Designing a nanobody against an Elstera UPF0033 protein

The target is the UPF0033 domain-containing protein from Elstera: MNSFSDQPLIVDCTGMRCPLPILHFRKAARAAEFGKSLLLLSDDPNTHRDFAAFCHAAGHVLVAVEEQAGRWQFLVQPGCAAETGGE

The starting nanobody, numbered sequentially along its chain: QVQLVESGGGLVQAGGSLRLSCAASGYTVSKYNNGWYRQAPGKERELVAGIYSYASPTYYADSVKGRFTISRDNAKNTVYLQMNSLKPEDTAVYYCAALRLLSGYTLYWGQGTQVTVSS

Co-folded model of the target and the binder:
């Protein structure tokens, strides 16, 4: 219900390069409690390019995307309507 | 002080159109991730359309793609949702939201506007 109104689980992948940020994000998403939003932090341009398509394919809702000084933040609501996000 | 005021809801026949407005004050809409959510009776609130803060790409839920269009008018500090080809299943209270992650997690909600689509 109010899954993204709480503090998200932070997945800090600063300094990592493709494919590591998406792999770390996938592991965190599988381990997260149902309804928990995740915040991916990344400074990898390839992750920025590819992350929206990854979320769509995985059934995740990409709620917010922000950038500052070459560092991106992605707020994700894992497939809340379909709790079968493979966990 | 921050305010988000939705307007433009109402009763419309199936196949019709409505345009929702979310007038914002106390913040600049272009600096936020802006979204429209809806909540039908007995269902959870869902994101139906969004404009991301970075580079302003748009998001649409599969159920509304091709029918709904989100847009932003920075001069009026207002976010819109154009809803075309409306279906009874679109009946819900629609809420606008503004989300900013920089300098912490900030989330604002409007009070909602009712959209009712009759068959």
């Amino acid at each position: 219900m109010n899954s993204f109104s709480d503090q998200p689980l932070i997945v800090d992948c600063t300094g990592m390069r493709c494919p590591l940020p998406i792999l770390h994000f996938r592991k965190a998403a599988r381990a997260a409690e149902f309804g928990k939003s995740l915040l991916l932090l990344s400074d990898d341009p390839n992750t920025h390019r590819d992350f929206a398509a990854f979320c769509h394919a995985a059934g995740h809702v990409l709620v917010a995307v922000e950038e500052q000084a070459g560092r991106w933040q992605f707020l994700v609501q894992p497939g809340c309507a379909a709790e079968t996000g493979g966990e | 002080q921050v305010q988000l005021v939705e307007s433009g809801g109402g009763l419309v026949q199936a196949g019709g159109s409505l345009r929702l407005s979310c007038a914002a004050s106390g913040y600049t809409v272009s600096k936020y991730n802006n979204g429209w959510y809806r909540q039908a009776p007995g269902k959870e609130r869902e994101l139906v359309a969004g404009i991301y803060s970075y580079a302003s790409p748009t998001y649409y839920a599969d159920s509304v793609k091709g029918r709904f269009t989100i847009s932003r008018d920075n001069a009026k500090n207002t976010v819109y949702l154009q809803m075309n080809s409306l279906k009874p299943e679109d009946t819900a209270v629609y809420y606008c939201a503004a989300l900013r992650l920089l300098s912490g997690y900030t989330l604002y909600w409007g009070q909602g506007t009712q959209v009712t689509v009759s068959s």

All structures and outcomes here are computed predictions, untested by experiment.

1. Problem: The binder's L99, in CDR3, rests against target A64. What is the call on L99Y: keep, cut, or indifferent? Solution: Cut; predicted binding is far worse than for the starting design, which remains the baseline. The variant has no reliable modelled position on the target, so its contacts cannot explain the loss. A tyrosine ring may be too bulky here.

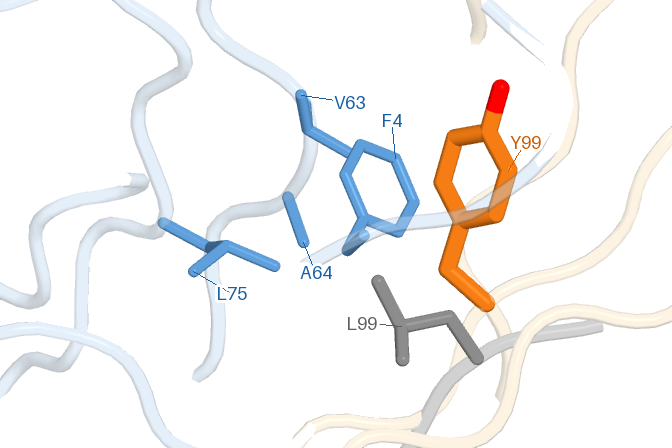
Binder edit L99Y near target F4, V63, A64 and L75, with the old side chain gray, the new one orange and target residues blue. The close-ups each come from a single predicted structure, whose polar contacts are dashed; the discussion ignores those that don't recur across predictions.

2. Problem: The binder's Y59, in CDR2, touches target V61, while L99 touches target A64. Are Y59F and L99W together likely to hurt the interaction? Solution: Yes, they are predicted to hurt it badly, and both are dropped. No trustworthy complex emerges. Another large ring at 99 fits the idea of crowding, although losing the hydroxyl at 59 could also matter.

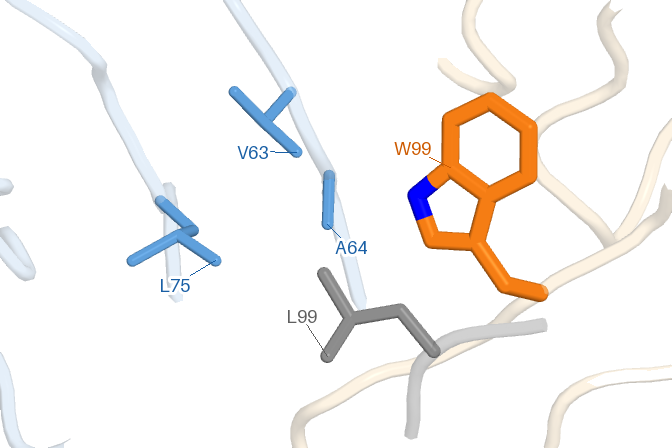
Binder edit L99W near target V63, A64 and L75.

3. Problem: In CDR3, L102 contacts target Q68 and hydrogen-bonds through its backbone to target E66, while S103 has no stable partner. Do L102F and S103H impair binding? Solution: No, predicted binding improves, and both edits enter the baseline. F102 keeps the backbone bond and spreads across target E66, E67, Q68, R71 and Q73, and H103 hydrogen-bonds to target Q68. The phenyl ring plausibly covers the carbon stems of these long polar side chains, but either edit could supply the gain.

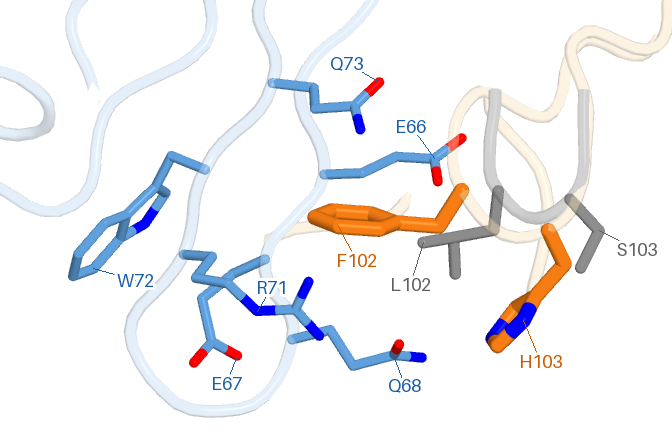
Binder edits L102F and S103H near target E66, E67, Q68, R71 and Q73.

4. Problem: In CDR2, Y52 lies along target L62 to V65 and hydrogen-bonds to the L62 backbone. In CDR3, L101 sits among target L39, A64, E66, Q73 and L75, its backbone bonded to E66. How does the variant with Y52F and L101F fare against the baseline? Solution: It is predicted to fare far worse and is discarded. Its placement is too uncertain to interpret. Removing the hydroxyl at 52, enlarging 101, or both could be responsible.

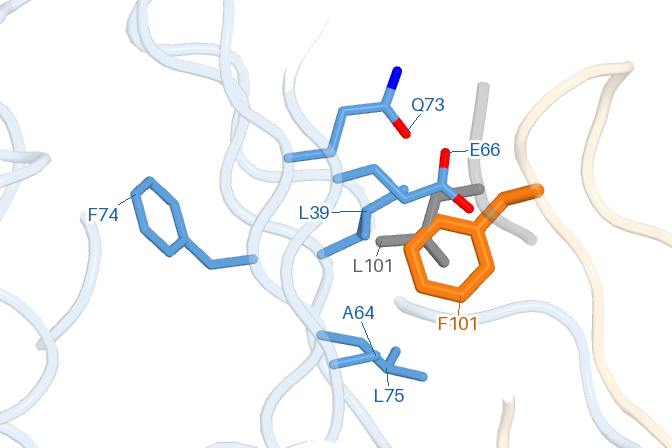
Binder edit L101F near target L39, A64, E66, Q73 and L75.

5. Problem: The binder's L99 leans on target A64. Is L99I one to keep, one to cut, or indifferent? Solution: Keep; modelled binding improves, and I99 joins the baseline. Its contact shifts to target L75. Isoleucine matches leucine in size but branches nearer the backbone, a shape that probably fits this hydrophobic patch better.

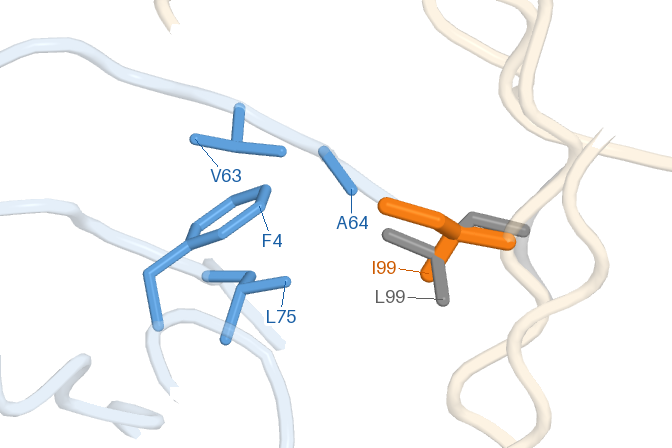
Binder edit L99I near target F4, V63, A64 and L75.

6. Problem: S56, in CDR2, makes no lasting contact with the target. Is S56L likely to hurt the interaction? Solution: No, the predicted interaction stays about the same, and the baseline retains serine. L56 reaches target V65 and I99 picks up target A64, while the binder's Y54 loses target E66. These small shifts may cancel, or may simply matter little.

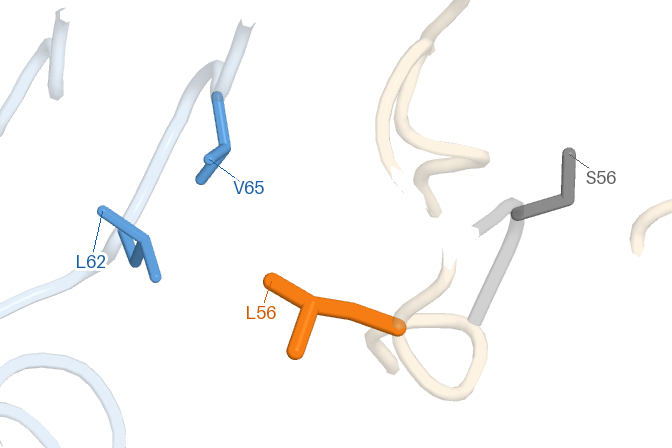
Binder edit S56L near target L62 and V65, with the old binder laid onto the new pose.

7. Problem: The binder's F102 covers target E66 to Q68, R71 and Q73. Y105, also in CDR3, touches target S5, P8 and L75 and hydrogen-bonds to the S5 backbone. Do F102H and Y105F impair binding? Solution: Yes, computed binding is impaired, so neither stays. H102 keeps the backbone bond to target E66 but otherwise engages only Q68, gaining a hydrogen bond there as the binder's H103 loses its own. F105 touches target F4, P8 and L75 without bonding to S5. Reduced coverage at 102 or the missing hydroxyl at 105 could explain the decline.

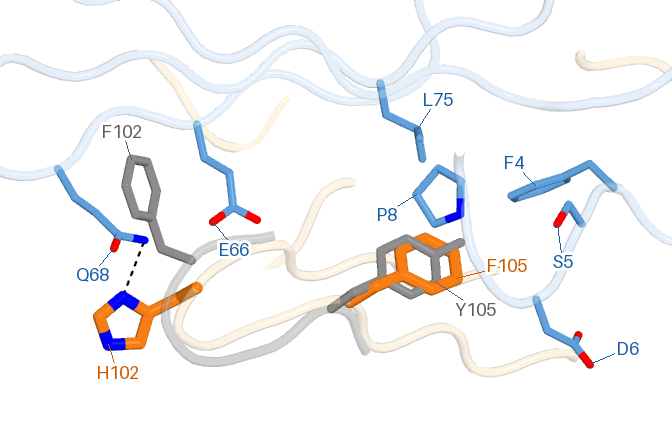
Binder edits F102H and Y105F near target F4, S5, P8, E66, Q68 and L75.

8. Problem: The binder's L101 nestles among target L39, A64, E66, Q73 and L75. How does L101F alone compare with the baseline? Solution: It fares far worse in the prediction, and leucine stays. No dependable binding arrangement is found. This edit is thus damaging even without Y52F, perhaps because a rigid ring cannot fit the space that leucine fills.

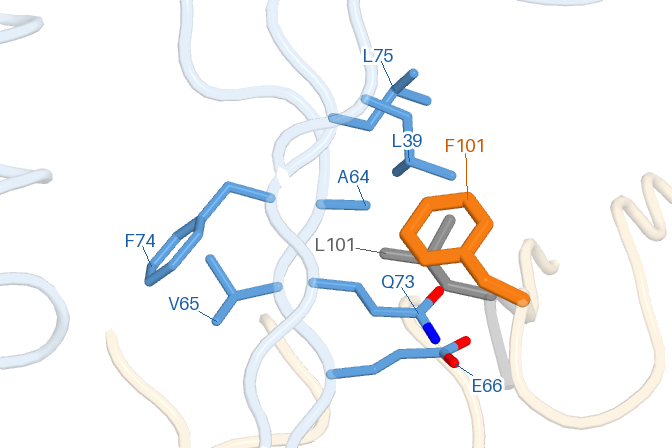
Binder edit L101F near target L39, A64, E66, Q73 and L75.

9. Problem: The binder's F102 spans the polar patch around target Q68, and Y105 meets target S5, P8 and L75. What is the call on F102L with Y105P: keep, cut, or indifferent? Solution: Cut; expected binding worsens sharply. L102 retains only its backbone bond to target E66, and P105 touches target F4 and P8. In CDR2, Y54 loses its backbone bond to target V65, although S53 gains a bond there. Both edits remove aromatic surface and proline may bend the loop, but their effects cannot be separated.

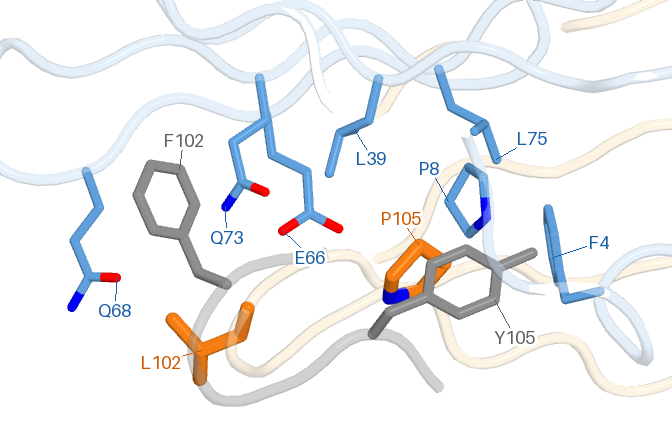
Binder edits F102L and Y105P near target F4, P8, E66, Q68 and L75.

10. Problem: The binder's Y52 follows target L62 to V65, bonding to the L62 backbone, and F102 covers the patch around target Q68. Are Y52L and F102W likely to hurt the interaction? Solution: Yes, the predicted harm is large, and both are rejected. W102 has the same partners as phenylalanine. L52 loses target L62 entirely, and its neighbor Y54 loses target E66, E67 and the backbone bond to V65. This points toward position 52, though tryptophan is not cleared.

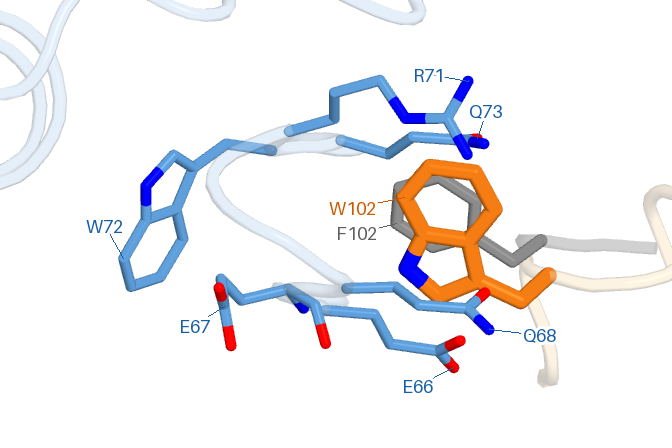
Binder edit F102W near target E66, E67, Q68, R71 and Q73.

11. Problem: The binder's Y54 touches target H48, V65, E66, E67 and W72, hydrogen-bonding to H48 and pairing backbones with V65. Does Y54N impair binding? Solution: No, predicted binding is left roughly intact, and the baseline is unchanged. Yet N54 holds no persistent contact. The contacts do not explain this tolerance, and tyrosine may contribute less than its broad footprint suggests.

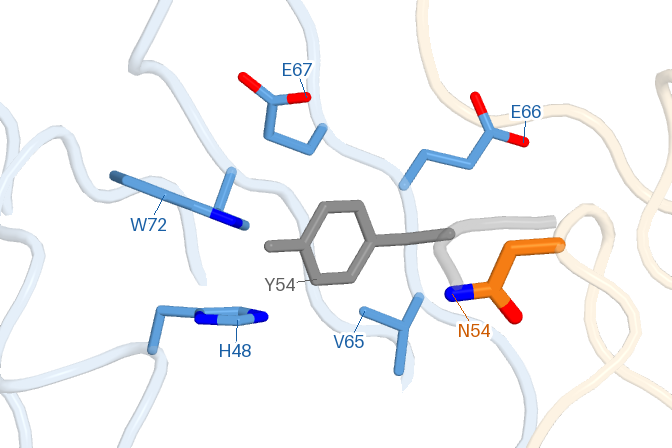
Binder edit Y54N near target H48, V65, E66, E67 and W72.

12. Problem: The binder's Y52 bonds to target L62 and lies along its strand, while S53 only grazes target V65 and E66. How does the variant with Y52I and S53N fare? Solution: It is predicted to fare worse than the baseline and is set aside. I52 touches target L62 and V65 without the hydrogen bond, and N53 finds no steady partner. L101 gains target V65, but Y54 loses its backbone bond there and framework L47 leaves target V61. Losing tyrosine at 52 is again a plausible cause, though not an isolated one.

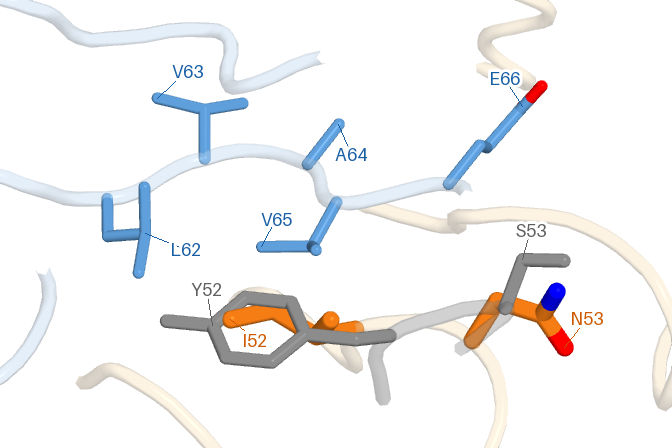
Binder edits Y52I and S53N near target L62 to E66.

13. Problem: The binder's I99 contacts target L75, and Y105 bridges target S5, P8 and L75. Are I99L and Y105N a pair to keep, to cut, or indifferent? Solution: Cut; computed binding falls steeply. L99 returns to target A64, N105 merely brushes target P8 and L39, and H103 loses its bond to target Q68. Undoing the earlier gain at 99 probably costs something, and small, polar asparagine seems a poor match for a proline and leucine surface.

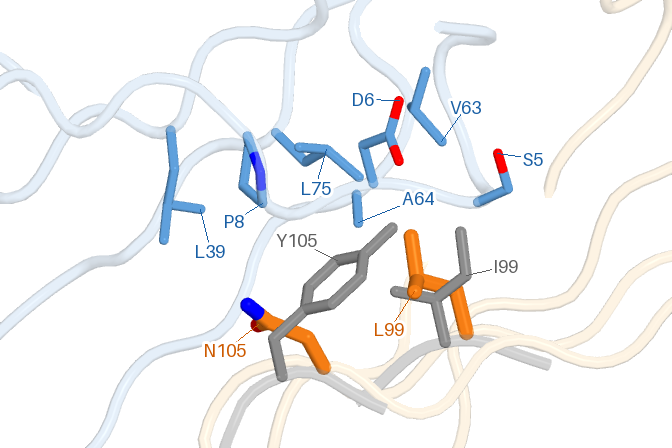
Binder edits I99L and Y105N near target S5, P8, L39, A64 and L75.

14. Problem: The binder's S53 skims target V65 and E66, while Y54 bonds to target H48 and V65 and touches E66, E67 and W72. Are S53N and Y54V likely to hurt the interaction? Solution: No, they are predicted to help, and both enter the baseline. N53 takes over the backbone pairing with target V65 and touches E66. V54 rests on those same residues, and I99 adds target A64. Since S53N found no partner in variant 12, its fit probably depends on its neighbors, and neither edit earns the credit alone.

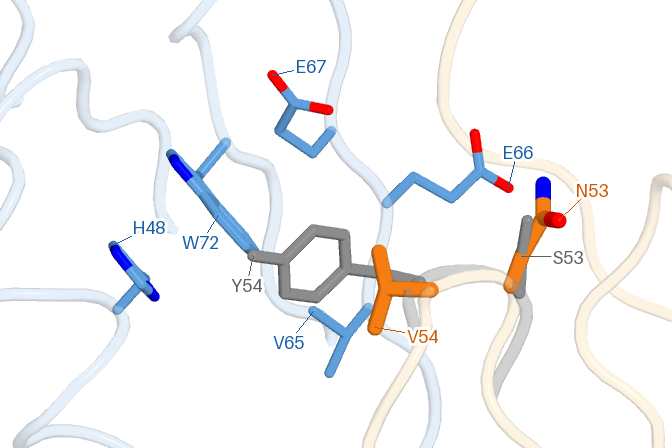
Binder edits S53N and Y54V near target H48, V65, E66, E67 and W72.

15. Problem: The binder's V54 meets target V65 and E66, and F102 covers the patch around target Q68 while bonding to E66. Do V54L and F102H impair binding? Solution: Yes, modelled binding is severely impaired, and the baseline stands. L54 extends to target E67 and W72, but H102 scarcely reaches target Q73 and N53 loses its backbone pairing. Binder residues 105 to 107 form new hydrogen bonds with target F4 to D6, which apparently cannot compensate. F102H also appears in the unfavorable variant 7, making it the likelier culprit.

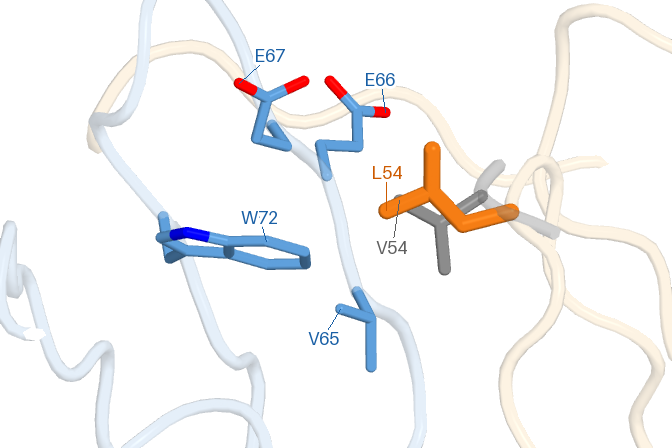
Binder edit V54L near target V65, E66, E67 and W72.

16. Problem: In CDR3, I99 contacts target A64 and L75, and R100 lightly brushes target E66. How does the variant with I99L and R100Y compare with the baseline? Solution: It is predicted to fare far worse, so both are dropped. Y100 rests against target E66, but L99 makes only glancing contacts. N53 and H103 lose their hydrogen bonds, and framework W109 leaves target F4. Besides leucine's likely poorer fit, removing a positive charge near acidic E66 may contribute.

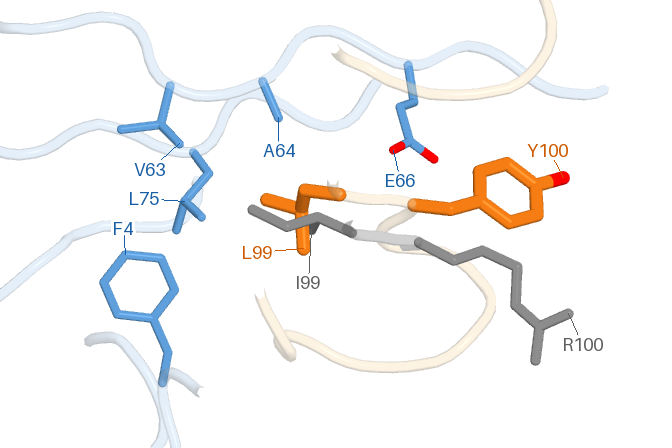
Binder edits I99L and R100Y near target F4, A64, E66 and L75.

17. Problem: The binder's L101 occupies the site lined by target L39, A64, E66, Q73 and L75. What is the call on L101Y: keep, cut, or indifferent? Solution: Cut; predicted binding worsens greatly. The binder cannot be placed with any certainty. As with phenylalanine, the likely inference is that an aromatic ring is too large or too flat for this site.

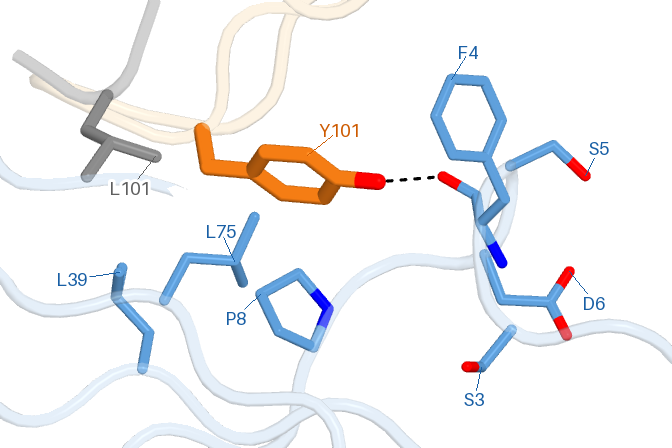
Binder edit L101Y with target F4, S5, P8, L39 and L75.

18. Problem: In CDR3, I99 touches target A64 and L75, and L107 touches target S5. Are I99M and L107N likely to hurt the interaction? Solution: Yes, they are expected to hurt it badly, and neither is adopted. M99 contacts target V63 and L75, N107 shifts to target F4, and Y105 gains target Q7, but N53 and H103 lose their hydrogen bonds. Flexible methionine may support the loop less well than isoleucine, though the polar edit at 107 could share the blame.

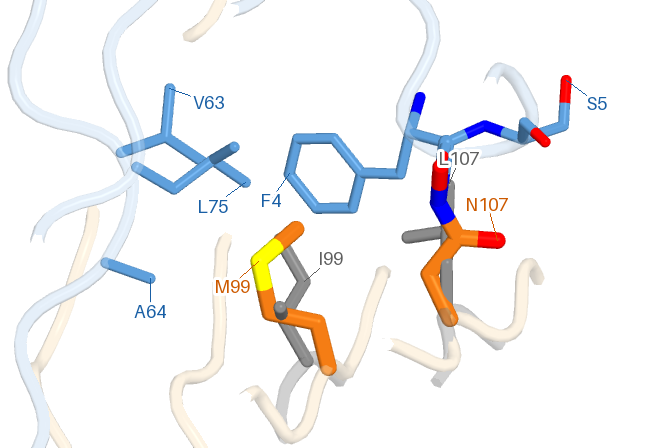
Binder edits I99M and L107N near target F4, S5, V63, A64 and L75.

The best design overall carries S53N, Y54V, L99I, L102F and S103H, has a confidently modelled interface, and is predicted to bind far better than the start: QVQLVESGGGLVQAGGSLRLSCAASGYTVSKYNNGWYRQAPGKERELVAGIYNVASPTYYADSVKGRFTISRDNAKNTVYLQMNSLKPEDTAVYYCAAIRLFHGYTLYWGQGTQVTVSS

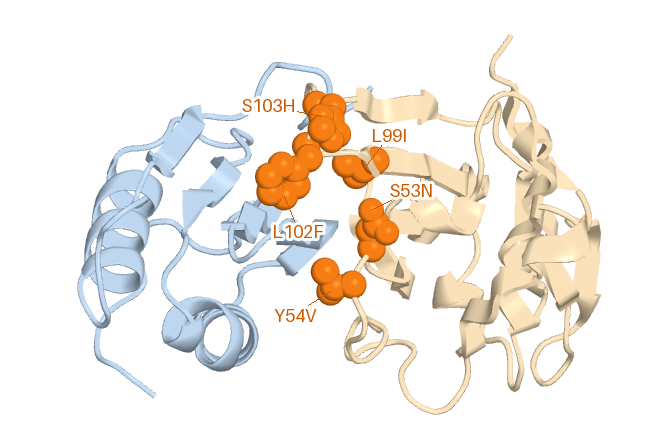
The final complex, with the target pale blue, the binder pale orange and side chains that differ from the start as orange spheres.

The predictions favor a binder that follows the target strand from V61 to Q68, combining hydrogen bonds with closely fitting hydrophobic side chains. In CDR3, they favor isoleucine at 99 and leucine at 101 against target A64 and L75, phenylalanine at 102 paired with histidine at 103 around target Q68, and tyrosine at 105 over target P8 and L75. In CDR2, they favor tyrosine at 52, bonded to the backbone of target L62, and asparagine at 53 paired with valine at 54 beside target V65. The binder's N33 bonds to target V65 and E66, and framework Y37, L47 and W109 add hydrophobic contacts, though no variant tests these positions.

The predictions most clearly disfavor aromatic rings at 99 and 101. Paired edits also caution against replacing Y52, F102 or Y105, whereas 54 and 56 each tolerate a very different side chain. Extra contact alone does not ensure a predicted gain, especially when the hydrogen bonds along the target strand are lost in exchange.